# Mutating a nanobody against a DUF3379 protein

The target is a DUF3379 domain-containing protein from Lachnospiraceae.

Target sequence: MEETYVITTDGIMKKDEASGSVVREISTKEELEDLIERIPYIQTLQAPNSKFRKERYQMALDECDDIEWVKIIKSVYLRMKEKRYDEFEVEYADRAKAFLYKEIAIRFEIPFGEVEEFLNKTIQKGLKEF

Starting nanobody, numbered sequentially along the chain: QVQLVETGGGLVQAGGSLRLSCVASGGTLIINIMGWFRQAPGKERDFVAGINIDEGDTYYQDSVKGRFTISRDNAKNTVYLQMNSLKPEDTAVYYCKALVSYDRNAKSIRPVWGRGTLVTVSS

Structure prediction before any mutation:
């Protein structure tokens, strides 16, 4: 595919359809493959309370960076697993997924709705070889 | 800089139990994941179990699932492998492994291995 996709403040879209502030082009497949291998080892975001945590999540989203999106997603996952999350955290995780999973969907040519299962399987396979 | 020391190996009869310990010491590096590998005579070193230090998620080789349990004590920088319902085919040298990094984004990861501890399961 020769179409270029960009990250904007409103989401990922084709470059020739972008009408807002363009931040960057989406990551290459090779960059995403490297990221996926690192996902298990990227540490979660730490915050002393919900107010500071919300600020940290917003700052991470503003970076428009793959690693920062992973941190939000993993942080919310862990807190949901421990039943300690606040409702706002789900919203931030969904926003991070909307960016990261879209990049993966585009580059790996899989439906957006199948990205999470693909990631879980790929990560589990890699962990048995760590 | 980081060193891993395994203890708890020994001789046990089939059906028995052992608990292995791996203590990490001597460094300021971030320990991302720790786990156990084993090497039976004449075989390649095989993954047994692993645990993510930050998140606590655990991973097991299918052949040990339900019989072995990996756990951690982060205050002591220690990982344990509880081995139950041992079989002669579990006989091997068990090695502790850690992946360590200089940063929280895991941009540079390197392995550290322990010296191993022998587990012998007699029939």
């Amino acid at each position: 595919m020769e179409e270029t996709y960009v990250i904007t403040t409103d989401g990922i879209m084709k470059k020739d359809e972008a009408s807002g502030s363009v931040v960057r082009e989406i990551s290459t497949k090779e960059e995403l493959e490297d990221l996926i291998e690192r996902i298990p080892y990227i540490q979660t975001l730490q915050a002393p309370n919900s107010k500071f945590r919300k600020e940290r999540y917003q700052m991470a989203l503003d970076e428009c960076d793959d690693i920062e999106w992973v941190k939000i997603i993993k942080s919310v996952y862990l807190r949901m697993k421990e039943k300690r999350y606040d409702e706002f955290e789900v919203e931030y995780a969904d926003r991070a997924k909307a960016f990261l999973y879209k990049e993966i969907a585009i580059r790996f040519e899989i439906p957006f709705g199948e990205v999470e299962e693909f990631l879980n399987k790929t990560i589990q396979k890699g962990l048995k070889e760590f | 800089q980081v060193q891993l020391v395994e203890t708890g190996g020994g001789l046990v009869q089939a059906g028995g139990s052992l608990r292995l310990s791996c203590v990490a010491s001597g460094g300021t590096l971030i320990i991302n994941i720790m786990g156990w590998f084993r090497q039976a005579p004449g075989k390649e070193r095989d993954f047994v179990a692993g645990i993510n230090i930050d998140e606590g998620d655990t991973y097991y080789q299918d052949s040990v699932k339900g019989r072995f349990t990996i756990s951690r004590d982060n205050a002591k920088n220690t990982v344990y492998l509880q081995m139950n319902s041992l079989k002669p085919e579990d006989t091997a040298v068990y090695y502790c492994k850690a992946l360590v990094s200089y940063d929280r984004n895991a941009k540079s990861i390197r392995p550290v291995w322990g010296r191993g501890t022998l587990v012998t399961v007699s029939s």

All structures and binding outcomes here are computed predictions, and none comes from an experiment.

## I109K

The first design puts lysine in place of the binder's I109, a CDR3 residue resting against the target's Y41. Predicted binding is essentially unchanged, so the starting sequence remains the baseline.

K109 keeps the Y41 contact and forms a salt bridge with the target's E37, while the binder's A106 gains contact with the target's R38. The new ion pair may only repay the cost of drawing charged groups out of water.

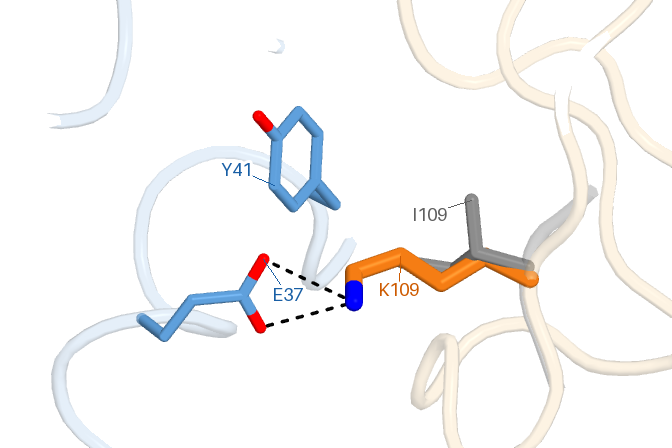
I109K beside the target's E37 and Y41, with the old side chain gray, the new one orange and target residues blue. In every panel, a dashed line is a polar contact in that particular model; the text goes by what most predictions agree on, which may be fewer bonds.

## D54E

In CDR2, the binder's D54 touches the target's Q43 and hydrogen-bonds to both the backbone and side chain of T44. Glutamate extends the acid by one methylene. Predicted affinity rises sharply, and this design becomes the baseline.

E54 keeps those interactions and also nestles against T44. Elsewhere, the binder's D57 gains a hydrogen bond to the target's Y77 and A106 meets the target's R38 and I42, although the binder's R104 loses a hydrogen bond to Q43. The extra reach probably lets the carboxylate engage T44 while the surrounding loops settle more comfortably.

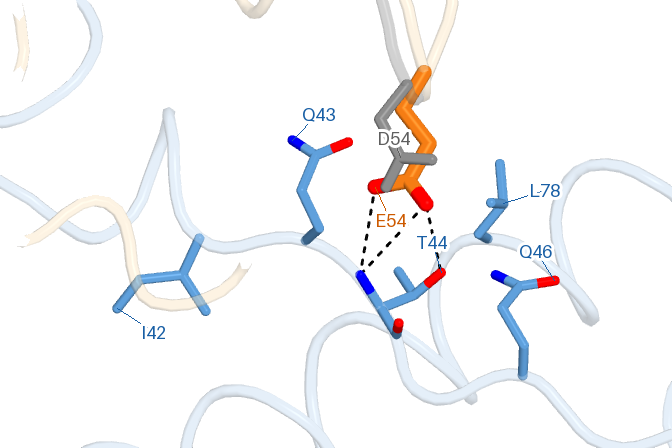
D54E with the target's I42, Q43, T44, Q46 and L78.

## E54T

Threonine, short and neutral, replaces the binder's E54, which lies against the target's Q43 and hydrogen-bonds to T44. The design ranks lower, and E54 stays.

T54 forms a hydrogen bond with Q43 but loses T44 altogether, and the binder's A106 slips from the target's R38. A hydroxyl this close to the main chain seems a poor substitute for an extended carboxylate.

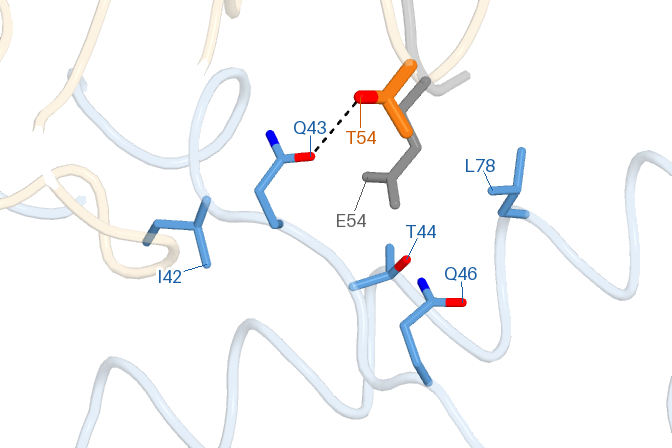
E54T with the target's I42, Q43, T44, Q46 and L78.

## I109M

The binder's I109, in contact with the target's Y41, now becomes methionine. This is predicted to boost binding, and M109 joins E54 in the baseline.

M109 also lies against Y41, and the binder's A106 loses contact with the target's I42, so the contacts do not explain the gain. A flexible, uncharged side chain may fit the ring better than branched isoleucine, without lysine's need for hydration.

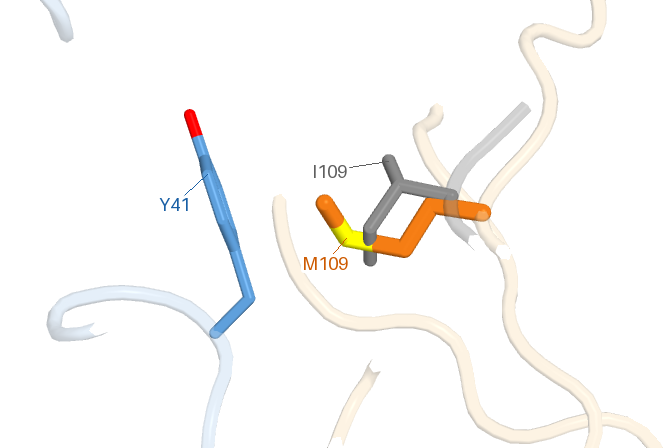
I109M beside the target's Y41.

## N52L

The binder's N52, in CDR2, hydrogen-bonds to the backbone of the target's P40. Leucine is similar in size but has a nonpolar side chain. Predicted affinity increases, and the mutation is carried forward.

The hydrogen bond disappears, but L52 fits against the target's P40, Y41 and L127. Covering this largely hydrophobic patch appears to be worth more than the polar bond.

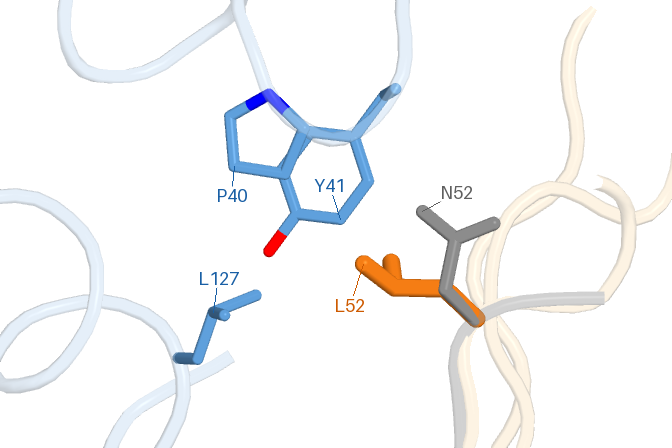
N52L with the target's P40, Y41 and L127.

## L52A

Alanine trims the binder's L52, which spans the target's P40, Y41 and L127, to a methyl group. Predicted binding is greatly reduced, and the baseline keeps leucine.

A52 makes no lasting contact with the target. Nonpolar character alone is apparently insufficient, because the side chain must also be large enough to reach the patch.

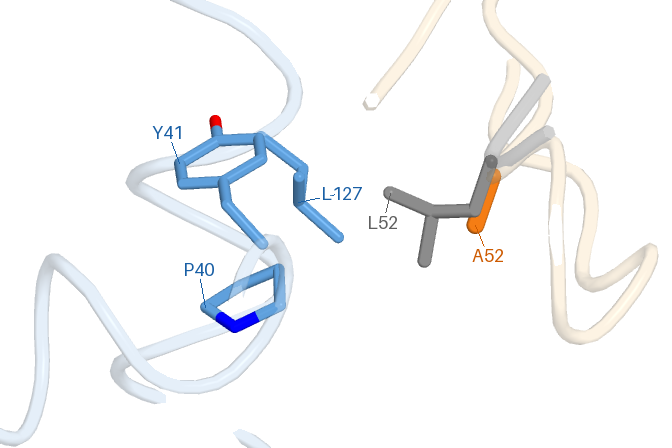
L52A with the target's P40, Y41 and L127.

## N32D

In CDR1, the binder's N32 touches the target's Y41 and hydrogen-bonds to its backbone. Aspartate keeps the shape but exchanges the amide for a carboxylate. The mutation is predicted to diminish binding and is dropped.

D32 still touches Y41, but the hydrogen bond is gone. The target's R38 also trades its contact with the binder's A106 for a hydrogen bond to the backbone of the binder's N105. Asparagine probably serves as a donor to the Y41 carbonyl, a role that a charged aspartate cannot fill.

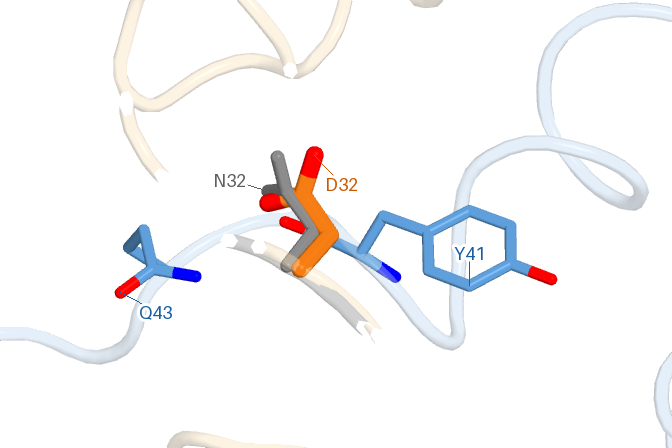
N32D with the target's Y41 and Q43.

## K107R

The binder's K107, in CDR3, only grazes the target's R38 and I67. With arginine here, predicted binding is about the same, and the baseline stands.

R107 is just as peripheral. Exchanging one long cation for another likely matters little where neither engages the target closely.

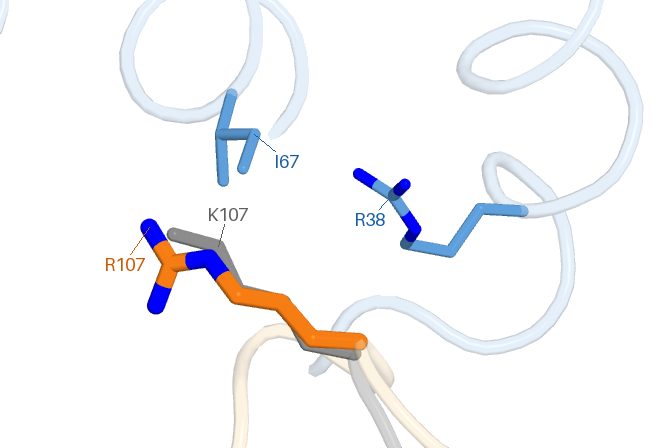
K107R near the target's R38 and I67.

## L99I

This design replaces the binder's L99, a CDR3 residue against the target's Y41 and F130, with its isomer isoleucine. Predicted affinity falls, so leucine is retained.

I99 reaches the same aromatic residues, but the binder's L52 loses contact with Y41. Branching nearer the backbone may shift the ring enough to disturb packing shared between the binder's loops.

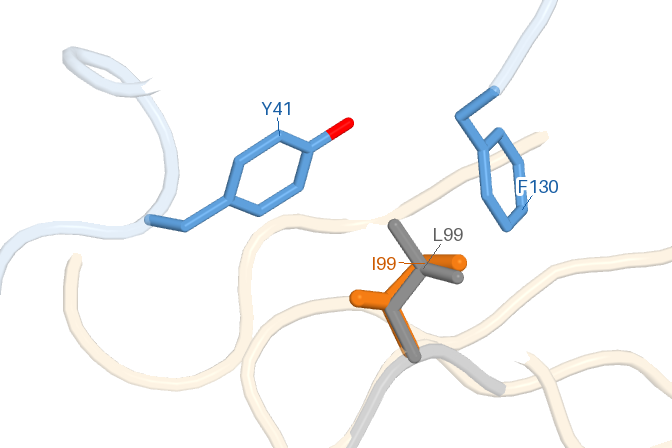
L99I with the target's Y41 and F130.

## E54D

The binder's E54, touching the target's Q43 and T44 and hydrogen-bonded to the latter, reverts to aspartate in a baseline that now contains L52 and M109. The design ranks far lower, and glutamate is kept.

D54 preserves the hydrogen bonds but no longer fits snugly against T44. The binder's E55 and A106 also lose contact with the target's L78 and R38, respectively. As in the earlier comparison, length seems to matter even when charge and hydrogen-bond partners are identical.

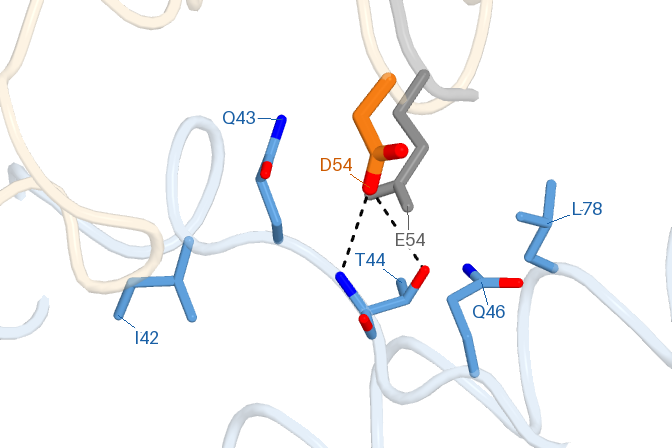
E54D with the target's I42, Q43, T44, Q46 and L78.

## I33F

The binder's I33, in CDR1, sits against the target's Y41 and F130. Phenylalanine brings a larger, flat side chain. Predicted binding is reduced, and I33 remains.

F33 touches Y41 and the target's L127 but not F130. The binder's F47 loses F130 too, and its E55 leaves the target's L78. A like-charge approach between the binder's K65 and the target's K128 disappears, evidently without compensating. The ring probably crowds the space in which F130 sits.

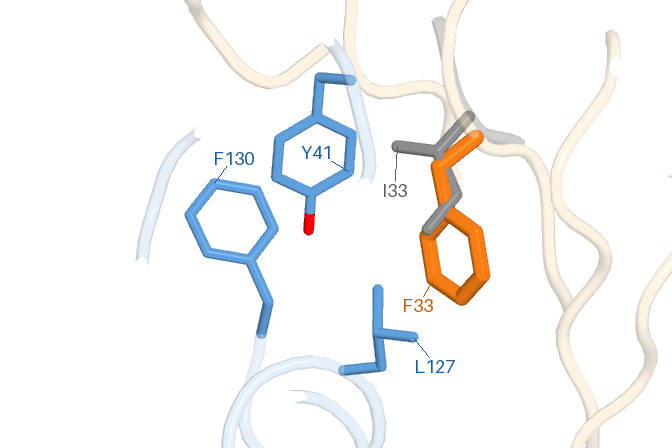
I33F with the target's Y41, L127 and F130.

## K97Y

At the base of CDR3, the binder's K97 lies along the target's F130 and hydrogen-bonds to its backbone. Substituting tyrosine makes predicted affinity fall steeply, and the mutation is discarded.

Y97 touches F130, as the binder's W113 now does, but the hydrogen bond is lost. The binder's I33 and F47 separate from F130, and L52 from the target's P40. F130 ends the modelled chain, so lysine may hold it in place through the terminal carboxylate.

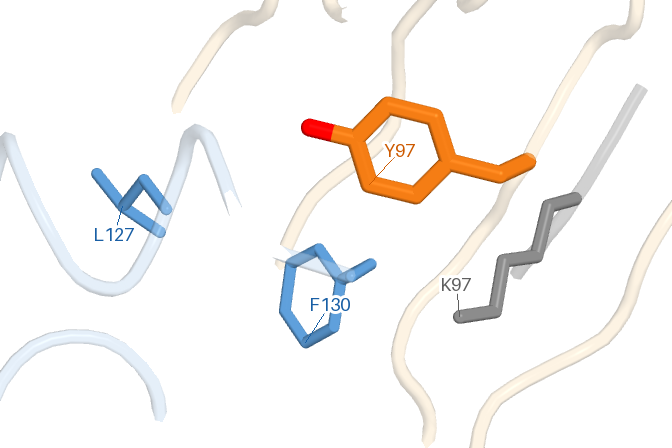
K97Y with the target's L127 and F130.

## E54M

Methionine offers similar length without charge in place of the binder's E54, which contacts the target's Q43 and hydrogen-bonds to T44. Predicted affinity decreases markedly, leaving the baseline as it is.

M54 touches only Q43. The binder's I30 loses Q43, and hydrogen bonds from its N32 and E55 to the target's Y41 and K81 vanish. New bonds from the binder's R104 and N105 to the target's Q43 and R38 do not make up the difference. Together, the variants suggest that position 54 needs both reach and a strong hydrogen-bond acceptor.

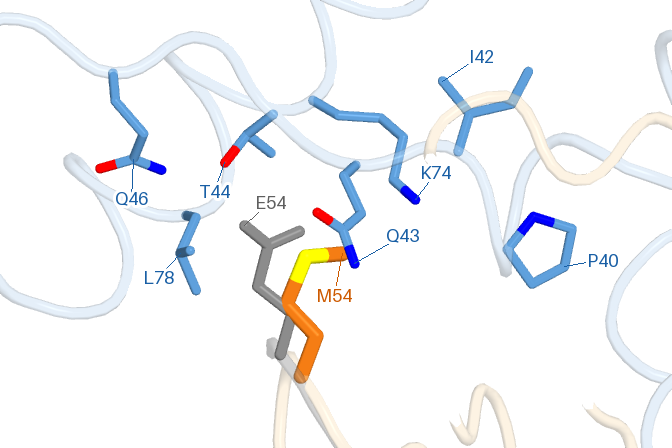
E54M with the target's P40, I42, Q43, T44, Q46, K74 and L78.

## K97I

Isoleucine, compact and nonpolar, replaces the binder's K97, which touches the target's F130 and bonds to its backbone. This is predicted to diminish binding severely, so lysine stays.

I97 retains contact with F130 but not the hydrogen bond. Again the binder's I33 and F47 lose F130, and L52 loses the target's P40. The binder's Y60 and M109 gain interactions with the target's K128 and R38, to little apparent benefit. Similar losses with unlike replacements suggest that lysine's amino group positions F130 for its neighbours.

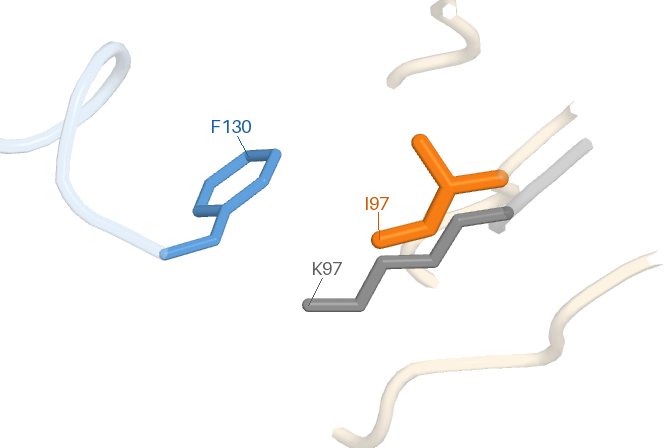
K97I beside the target's F130.

## E55D

The binder's E55, in CDR2, forms a salt bridge with the target's K74, touches L78 and bonds through its own backbone to K81. Shortening it to aspartate leaves predicted binding essentially unchanged, and the baseline keeps E55.

D55 retains only the K81 bond. The target's R38 again exchanges contact with the binder's A106 for a bond to the N105 backbone. The K74 salt bridge seems to contribute little, perhaps because water competes for both charges.

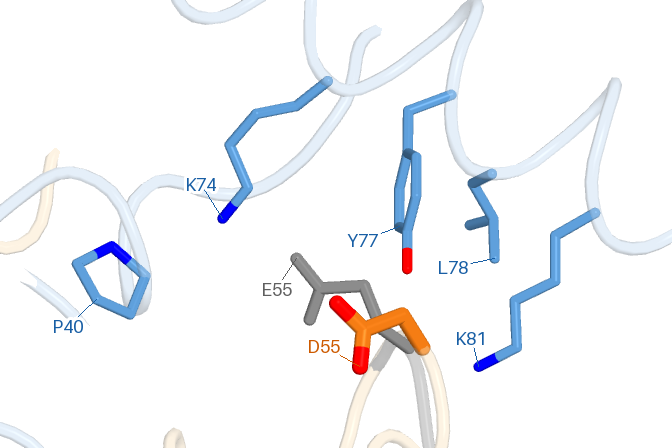
E55D with the target's P40, K74, Y77, L78 and K81.

## The resulting nanobody

The best design combines N52L, D54E and I109M. It ranks far higher than the starting nanobody, and its interface is predicted with confidence.

Final sequence: QVQLVETGGGLVQAGGSLRLSCVASGGTLIINIMGWFRQAPGKERDFVAGILIEEGDTYYQDSVKGRFTISRDNAKNTVYLQMNSLKPEDTAVYYCKALVSYDRNAKSMRPVWGRGTLVTVSS

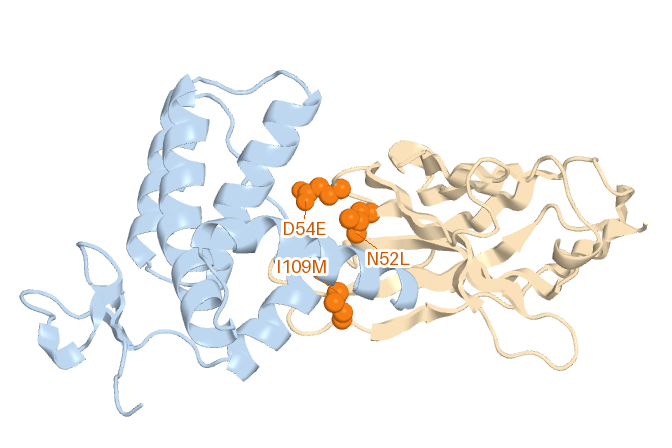
The whole final complex, with the target pale blue, the binder pale orange and the side chains that differ from the start as orange spheres.

## What this target wants from a binder

The predictions favor close, nonpolar packing around the target's P40, Y41, L127 and F130. On the binder, that means leucine at 52 and 99, isoleucine at 33 and methionine at 109, with framework F37 and F47 also meeting F130. They disfavor shrinking 52 to alanine, placing phenylalanine at 33 or moving the branch at 99.

The favored polar anchors on the binder are glutamate at 54 for the target's T44, asparagine at 32 for the Y41 backbone and lysine at 97 for the F130 backbone. Shorter or uncharged residues at 54, aspartate at 32 and tyrosine or isoleucine at 97 are best avoided. The preference at 97 could differ if the natural target continues beyond F130.

Conservative swaps at binder positions 55 and 107 are tolerated, and an added salt bridge at 109 brings no predicted gain. Overall, the predictions reward snug fit and well-placed hydrogen bonds more than additional ion pairs.